Mutational analysis of a nanobody designed against a bacterial gamma-glutamylcyclotransferase

Target sequence: MERLFIYGTLQPGGPNEHVLTAIGGEWEPAVIKGNLMEAGWGASMGYPGLILDDRGNDVQGHVFASSNLSAKWADLDAFEGEEYERIVAPVTLLTGEQVQAHVYVLRA

Starting nanobody sequence: QVQLQESGGGLVQPGGSLRLSCSASGSIFSILAMGWYRQALGKQRELVANIGRRGTAFYIDSVKGRFTISRDNAKNMVYLQMNSLKPEDTAVYFCNAHRGGGAFVLEEDMYWGQGTQVTVSS

Computed backbone of the complex, before any changes:
Amino acid sequence: MERLFIYGTLQPGGPNEHVLTAIGGEWEPAVIKGNLMEAGWGASMGYPGLILDDRGNDVQGHVFASSNLSAKWADLDAFEGEEYERIVAPVTLLTGEQVQAHVYVLRA
Amino acid sequence: QVQLQESGGGLVQPGGSLRLSCSASGSIFSILAMGWYRQALGKQRELVANIGRRGTAFYIDSVKGRFTISRDNAKNMVYLQMNSLKPEDTAVYFCNAHRGGGAFVLEEDMYWGQGTQVTVSS
């Protein structure tokens, strides 16, 4: 059983939800500590994404839990692109339980 | 802002091939990820293939081995080569552009073309 924290278009109801629902798994609302960085236009060529910070904000999202994720990490990494990296970090479920999940963050 | 225009749709028999093209206007093409989505009658729009600005491609399982996404940054073009077409590939195909990876891009940061119809029927 592996977990992925999702905070963008892959979430339930999002335009890319099909990517994860085709894998099969369970969703739970959750928060991760950090900051969402929005892409600057013109003045900065940065990309939008998450930067983790255990003293940062509650970033709302979902945990996707699936035993099928291990076979799909290469595909998901290709989908996210080289501007991002996948790391493991603590995530807090709405129950208050803290779990470890993979998450895509802006590459430093 | 980015303006996208698709072409290359049409009617084709099962097993046939089509090549979709998407021209993009605007100065930021080289920093965009590009994709193809499709919407069949009565269904939600779904991702088919995505290609990062440096050419890394992603495909949904149902099209792997049959469809190839590519881009030509010098011409601001994205292509979808569709081979071994099946009736279930029938849909309106939309070109998409966005800045960032798939997991966190907001819907308002996605740009869409008008769509091109692909019909696979004997």
């Amino acid at each position: 059983m592996e977990r992925l924290f999702i905070y963008g278009t892959l979430q339930p109801g999002g335009p890319n939800e099909h990517v994860l629902t085709a894998i099969g798994g369970e969703w739970e609302p959750a928060v991760i500590k950090g900051n969402l960085m929005e892409a600057g236009w013109g003045a900065s060529m940065g990309y939008p994404g998450l930067i983790l910070d255990d003293r940062g904000n509650d970033v709302q999202g979902h945990v996707f839990a699936s035993s099928n994720l291990s076979a799909k990490w290469a595909d998901l990494d290709a989908f996210e692109g080289e501007e991002y990296e996948r790391i493991v970090a603590p995530v807090t479920l709405l129950t208050g339980e803290q779990v470890q999940a993979h998450v895509y963050v802006l590459r430093a | 802002q980015v303006q996208l225009q698709e072409s290359g749709g049409g009617l084709v028999q099962p097993g046939g091939s089509l090549r979709l093209s998407c021209s993009a206007s605007g100065s930021i093409f080289s920093i965009l990820a590009m994709g193809w989505y499709r919407q069949a009658l009565g269904k939600q729009r779904e991702l088919v293939a995505n290609i990062g600005r440096r050419g890394t491609a992603f495909y949904i399982d149902s099209v792997k081995g049959r469809f190839t996404i590519s881009r030509d940054n010098a011409k601001n073009m994205v292509y979808l080569q569709m081979n071994s077409l099946k009736p279930e590939d029938t849909a309106v195909y939309f070109c998409n552009a966005h800045r960032g990876g798939g997991a966190f891009v907001l819907e308002e940061d996605m740009y869409w073309g008008q769509g091109t119809q692909v019909t696979v029927s004997s």

The site comprised target loops around Y7–L10, P15–N16, M45–P48 and G81–E83, together with neighboring strands and helices bearing V19, D75, F79 and Y84. The nanobody met it mainly through CDR2 and CDR3, with additional framework contacts. Residues are numbered sequentially along each chain, not by an antibody convention. All structures and outcomes were predicted computationally, and none was checked by experiment. Each candidate was compared with the parent sequence, the best design up to that point.

Candidate 1. For the binder carrying F58H+G101L, predicted association was strongly disfavored relative to the parent sequence. F58 in CDR2 had packed against target V19, D75 and F79, while G101 in CDR3 had only grazed target E80 and Y84. No reliable bound structure emerged, so the effects of a more polar ring and added bulk could not be separated.

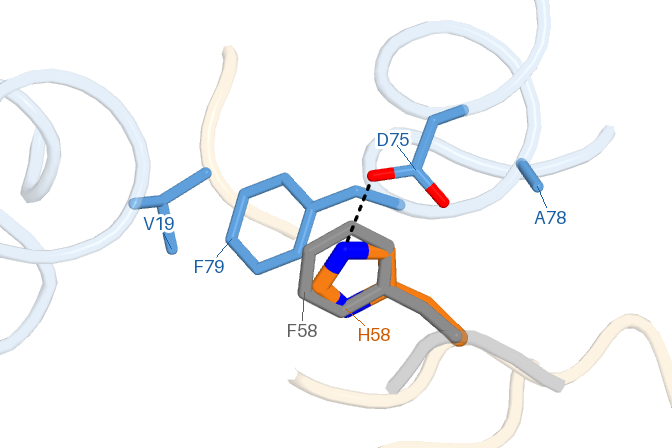
F58H beside target V19, D75, A78 and F79, with the old side chain gray, the new one orange and target residues blue. Dashes in these pictures mark polar contacts in a single prediction; the description keeps to bonds found in a majority of the models.

Candidate 2. The R99T+E107D variant's predicted affinity sank below that of the parent sequence. In CDR3, R99 had hydrogen-bonded to the backbone of target G40 and G46, and E107 had rested against target P15. Both replacements were shorter and may have lacked the reach, although the binding geometry remained too uncertain to tell.

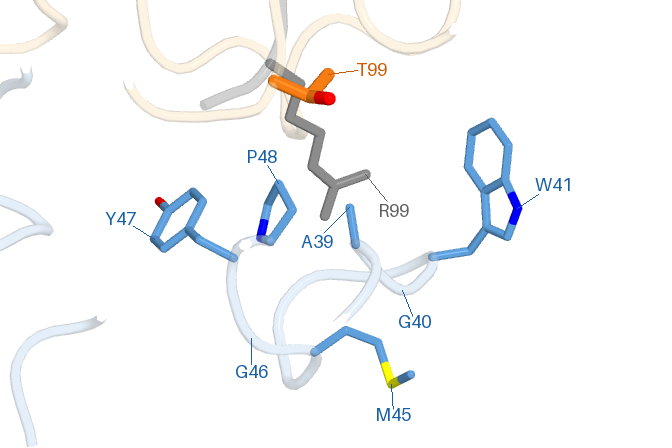
R99T near target A39, G40, G46 and Y47.

Candidate 3. With A103G in CDR3, predicted binding improved, and this became the parent sequence. The residue kept its backbone hydrogen bond to target E80 and switched its backbone partner from target G8 to T9. The adjacent G102 gained bonds to target N16 and F79. Removing the methyl group plausibly let the loop settle more favorably, despite some lost packing by binder F104 and V105.

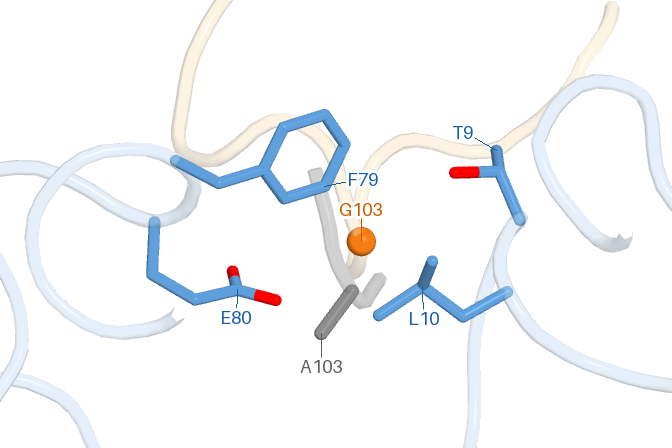
A103G beside target T9, L10, F79 and E80.

Candidate 4. For the binder carrying G102H, modelled association was disfavored. Like glycine, histidine bonded to target T9 and N16, but it packed against F79 instead of pairing with its backbone. Binder G103 slipped back to target G8, and binder R54 lost its salt bridge to target E82, suggesting that the ring was accommodated at the expense of other contacts.

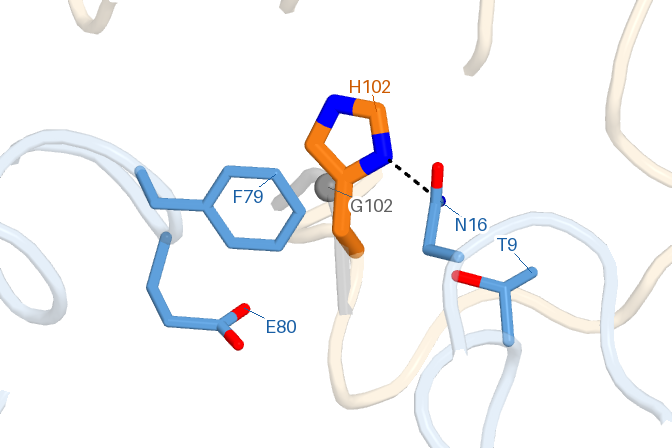
G102H beside target T9, N16, F79 and E80.

Candidate 5. The R53K variant's expected affinity stayed level, and the parent sequence was retained. Lysine at this CDR2 position preserved the hydrogen bond to target Y47 but lost arginine's packing on that ring and its salt bridge to target E83. Those two contacts apparently contributed little.

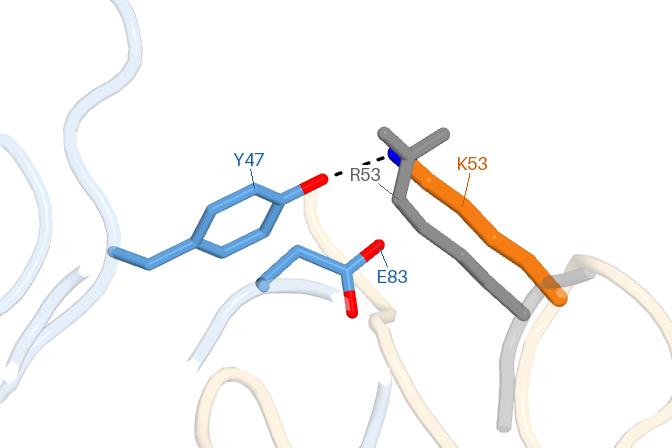
R53K beside target Y47 and E83.

Candidate 6. With F58L+G103P, predicted binding worsened sharply, and no dependable complex was obtained. Leucine removed the aromatic ring that had lain against target V19 and F79. Proline, which is rigid and has no amide hydrogen, replaced a glycine whose backbone had bonded to target T9 and E80. Either change could have been responsible.

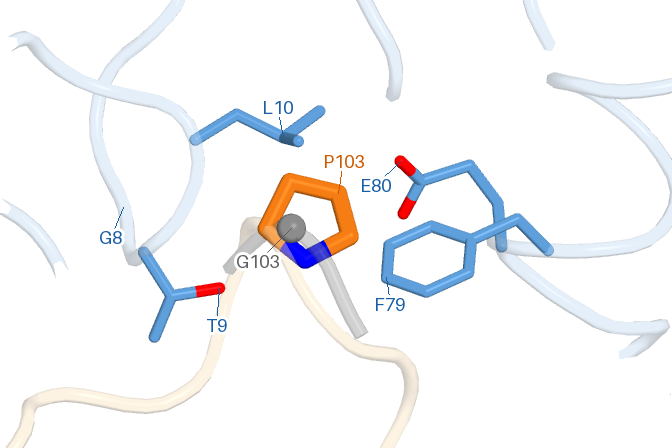
G103P near target G8, T9, F79 and E80.

Candidate 7. For the binder carrying F104L in CDR3, computed association was on par with the parent sequence, which was kept. Phenylalanine had packed against target Y7, L36, P48 and G49; leucine stayed on Y7 but otherwise met target E80, Y84 and Y104. An aromatic ring therefore seemed unnecessary here.

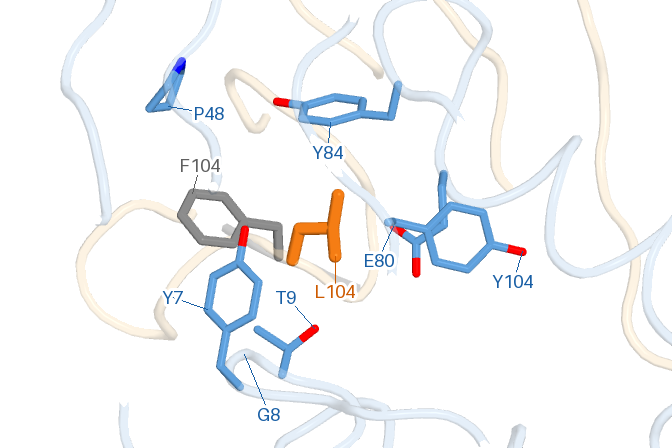
F104L among target Y7, P48, E80, Y84 and Y104.

Candidate 8. The F104Y+V105I variant's predicted affinity also stayed level, and neither mutation was kept. Still against target Y7, the tyrosine added hydrogen bonds to the backbone of target F5 and Y104. Isoleucine bonded through its backbone to target T9, which valine had only brushed, and packed against target P48. The lost bond between binder G102 and target F79 may have offset these gains.

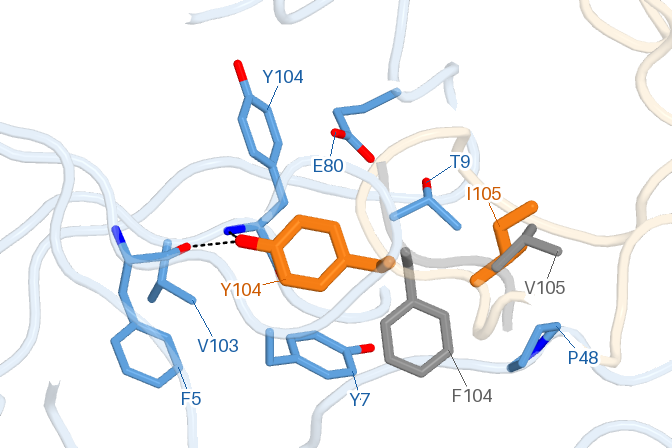
F104Y+V105I among target F5, Y7, T9, P48 and Y104.

Candidate 9. With R53M+F104N, modelled binding held, leaving the parent sequence unchanged. Methionine replaced arginine's polar bonds to target Y47 and E83 with packing alone. Asparagine kept phenylalanine's contact with target Y7 and hydrogen-bonded to target E80. The result suggested that position 53 needed no charge and position 104 could be polar.

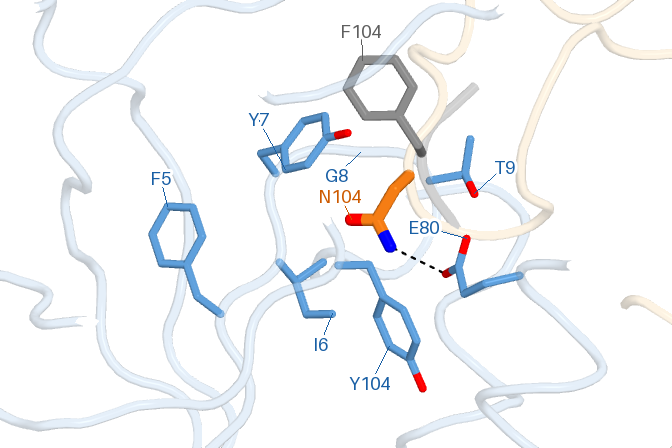
F104N beside target Y7, G8, T9 and E80.

Candidate 10. For the binder carrying F58W+G102E, predicted association was disfavored. Tryptophan retained the packing on target V19 and F79 and hydrogen-bonded to D75. Glutamate behaved much as histidine had at 102, giving up the backbone bond to target F79 while binder G103 shifted to target G8. This resemblance implicated G102E, although its effect was not isolated.

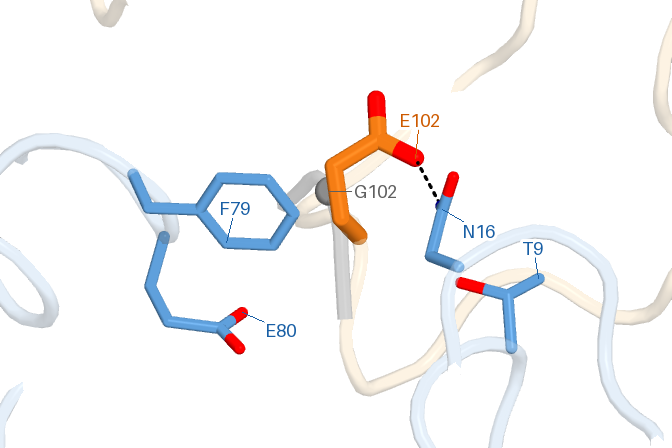
G102E beside target T9, N16, F79 and E80.

Candidate 11. The A33R variant's predicted affinity rose, making it the parent sequence. Alanine at this CDR1 position had made no persistent contact, whereas arginine hydrogen-bonded to the backbone of target F79. Binder I31 also gained a backbone bond to target Y47, and binder F58 reached target A78. A long, cationic donor probably suited the carbonyls at this helix end, close to several target glutamates.

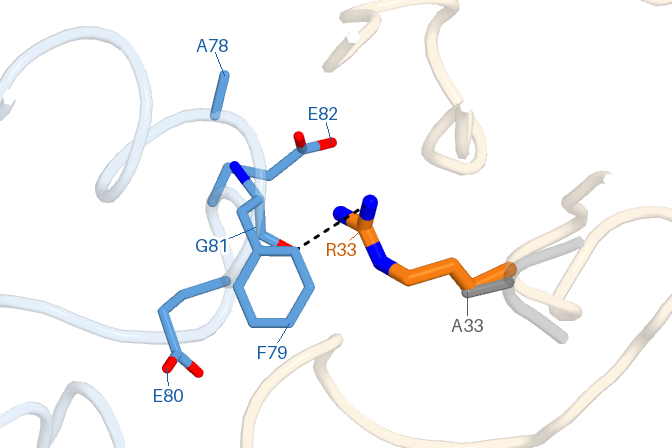
A33R beside target A78, F79, E80 and E82.

Candidate 12. With G102H, now alongside R33, computed binding worsened markedly. Histidine again packed against target F79 in place of glycine's backbone pairing. The binder's recently acquired I31 and F58 contacts, with target Y47 and A78 respectively, disappeared. A side chain at 102 thus appeared to disturb the wider fit.

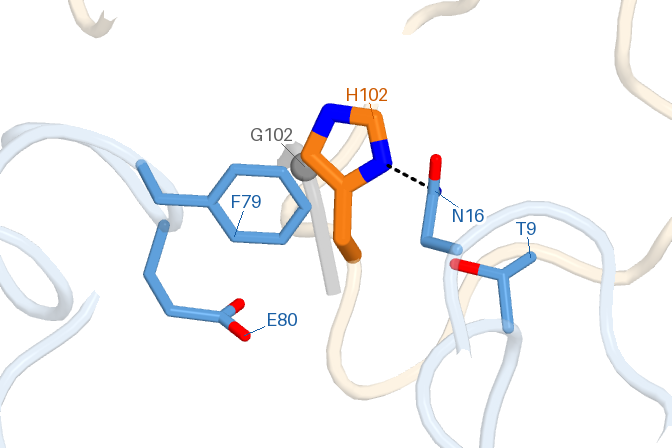
G102H beside target T9, N16, F79 and E80.

Candidate 13. For the binder carrying R99F+G100F, expected association was heavily disfavored. Arginine had hydrogen-bonded to the backbone of target A39, G40 and G46; phenylalanine could not, and only skimmed target Y47. F100 packed against target Y47 and P48, which glycine had scarcely met, but this apparently did not compensate. Binder G102 also lost its bond to target N16.

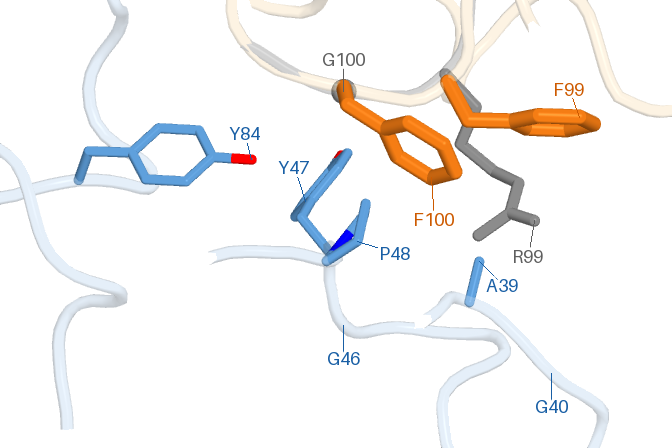
R99F+G100F near target A39, G40, G46, Y47 and P48.

Candidate 14. The A57S+G103F variant's modelled affinity sank far below that of the parent sequence. Serine in CDR2, like alanine, hardly reached target A78. F103 retained glycine's backbone bonds and pushed in among target L4, I6, L10, L76 and F79, while binder R54 lost its salt bridge to target E82. The extensive new packing may have reflected crowding, though A57S was not tested separately.

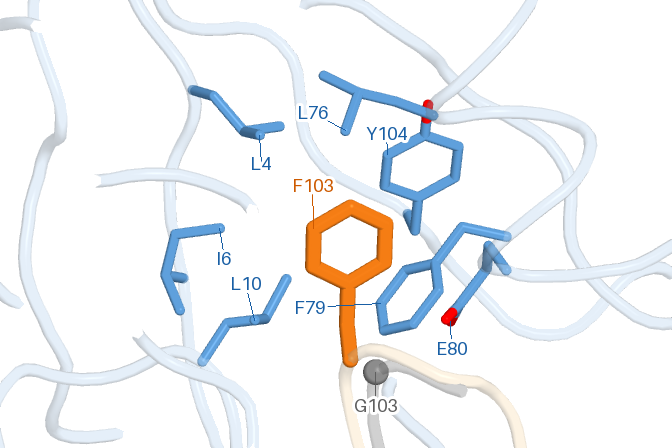
G103F among target L4, I6, L10, L76 and F79.

Candidate 15. With R99F alone, predicted binding worsened greatly. The hydrogen bonds to the backbone of target A39, G40 and G46 vanished, leaving only glancing contacts with A39, Y47 and P48. This mutation was therefore sufficient for a large loss, most likely because that loop required a long side chain able to donate hydrogen bonds.

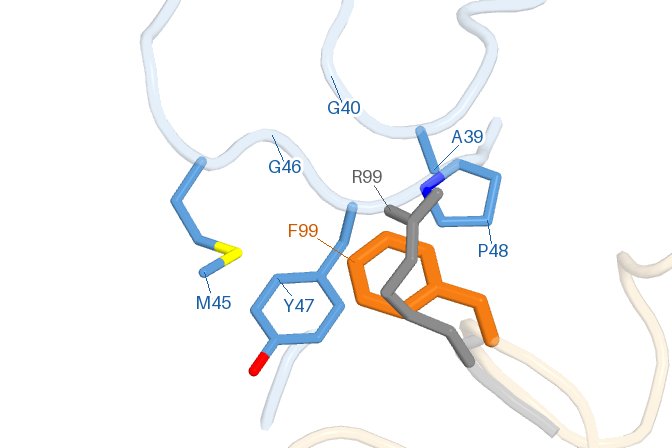
R99F near target A39, G40, G46 and Y47.

Candidate 16. For the binder carrying G100S+E108D in CDR3, computed association was strongly disfavored. Serine, like glycine, lay only loosely against target P48 and Y84, and neither acid at 108 made a lasting contact. Binder R99 and G102 lost bonds to the backbone of target A39 and E80, respectively, but such modest changes did not explain so large a decline.

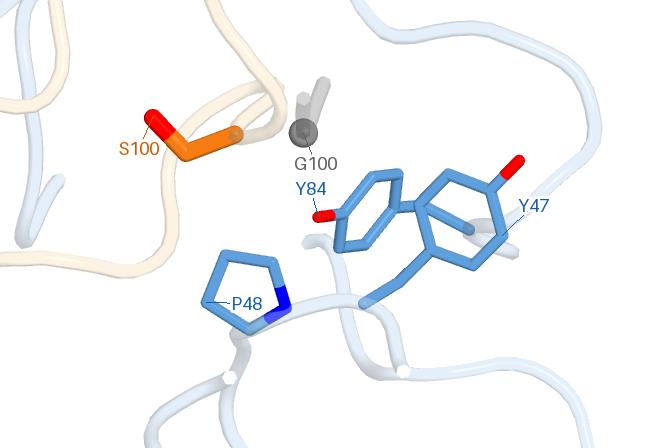
G100S near target Y47, P48 and Y84.

Candidate 17. The F104Q+V105P variant's predicted affinity rose, and both mutations were retained. Glutamine exchanged phenylalanine's packing on target L36, P48 and G49 for hydrogen bonds to Y7 and E80, while packing against Y7 and Y84. Proline lay against target Y7 and G8, where valine had merely grazed T9. Polar pairing and a stiffer loop may both have helped, but their contributions were not separated.

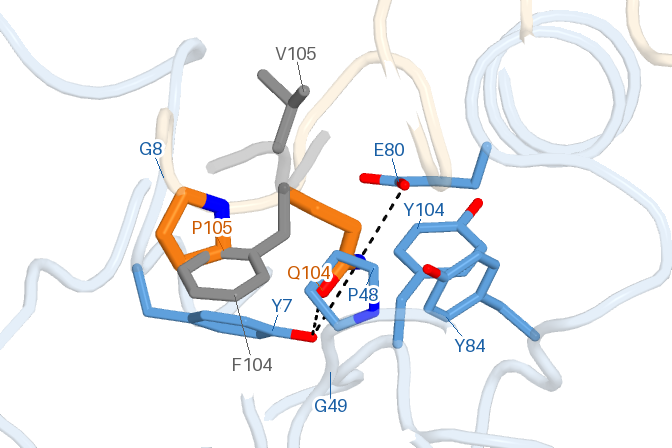
F104Q+V105P among target Y7, G8, E80 and Y84.

The best design carried A33R+A103G+F104Q+V105P. It was predicted to bind far better than the starting nanobody, with a confidently modelled interface.

Final sequence: QVQLQESGGGLVQPGGSLRLSCSASGSIFSILRMGWYRQALGKQRELVANIGRRGTAFYIDSVKGRFTISRDNAKNMVYLQMNSLKPEDTAVYFCNAHRGGGGQPLEEDMYWGQGTQVTVSS

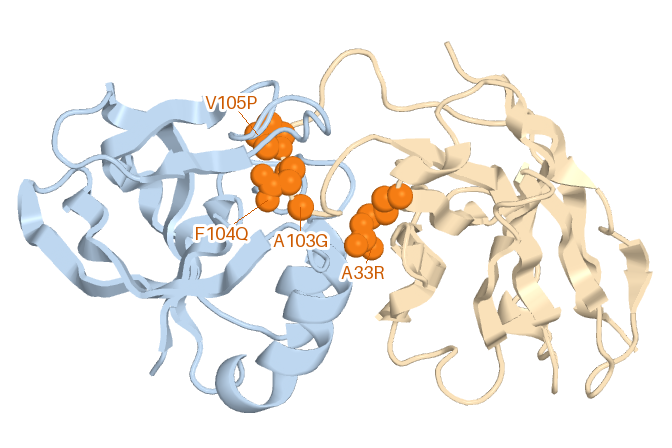
The final complex, with the target pale blue, the binder pale orange and side chains that differ from the start as orange spheres.

Overall, the predictions favored a binder that satisfied this target's exposed backbone. Arginine was preferred at 33, bonding to target F79 and E80, and at 99, bonding to the target loop around G46. Glycine was favored at both 102 and 103, where the binder's own backbone met target T9, N16, F79 and E80. Position 104 accepted aromatic, aliphatic and amide side chains against target Y7, with glutamine followed by proline the best combination tried. Position 53 tolerated lysine or methionine.

The predictions also supported retaining F58 against target V19 and F79, and the glycines at 100 and 101, although these were changed only alongside other residues. The salt bridges from binder R54, D61 and K64 to target E82, K72 and D75, respectively, were present in the final design but were never probed by mutation. The changes to avoid were loss of arginine at 99 and added bulk at 102 or 103, even where a larger side chain made more contacts.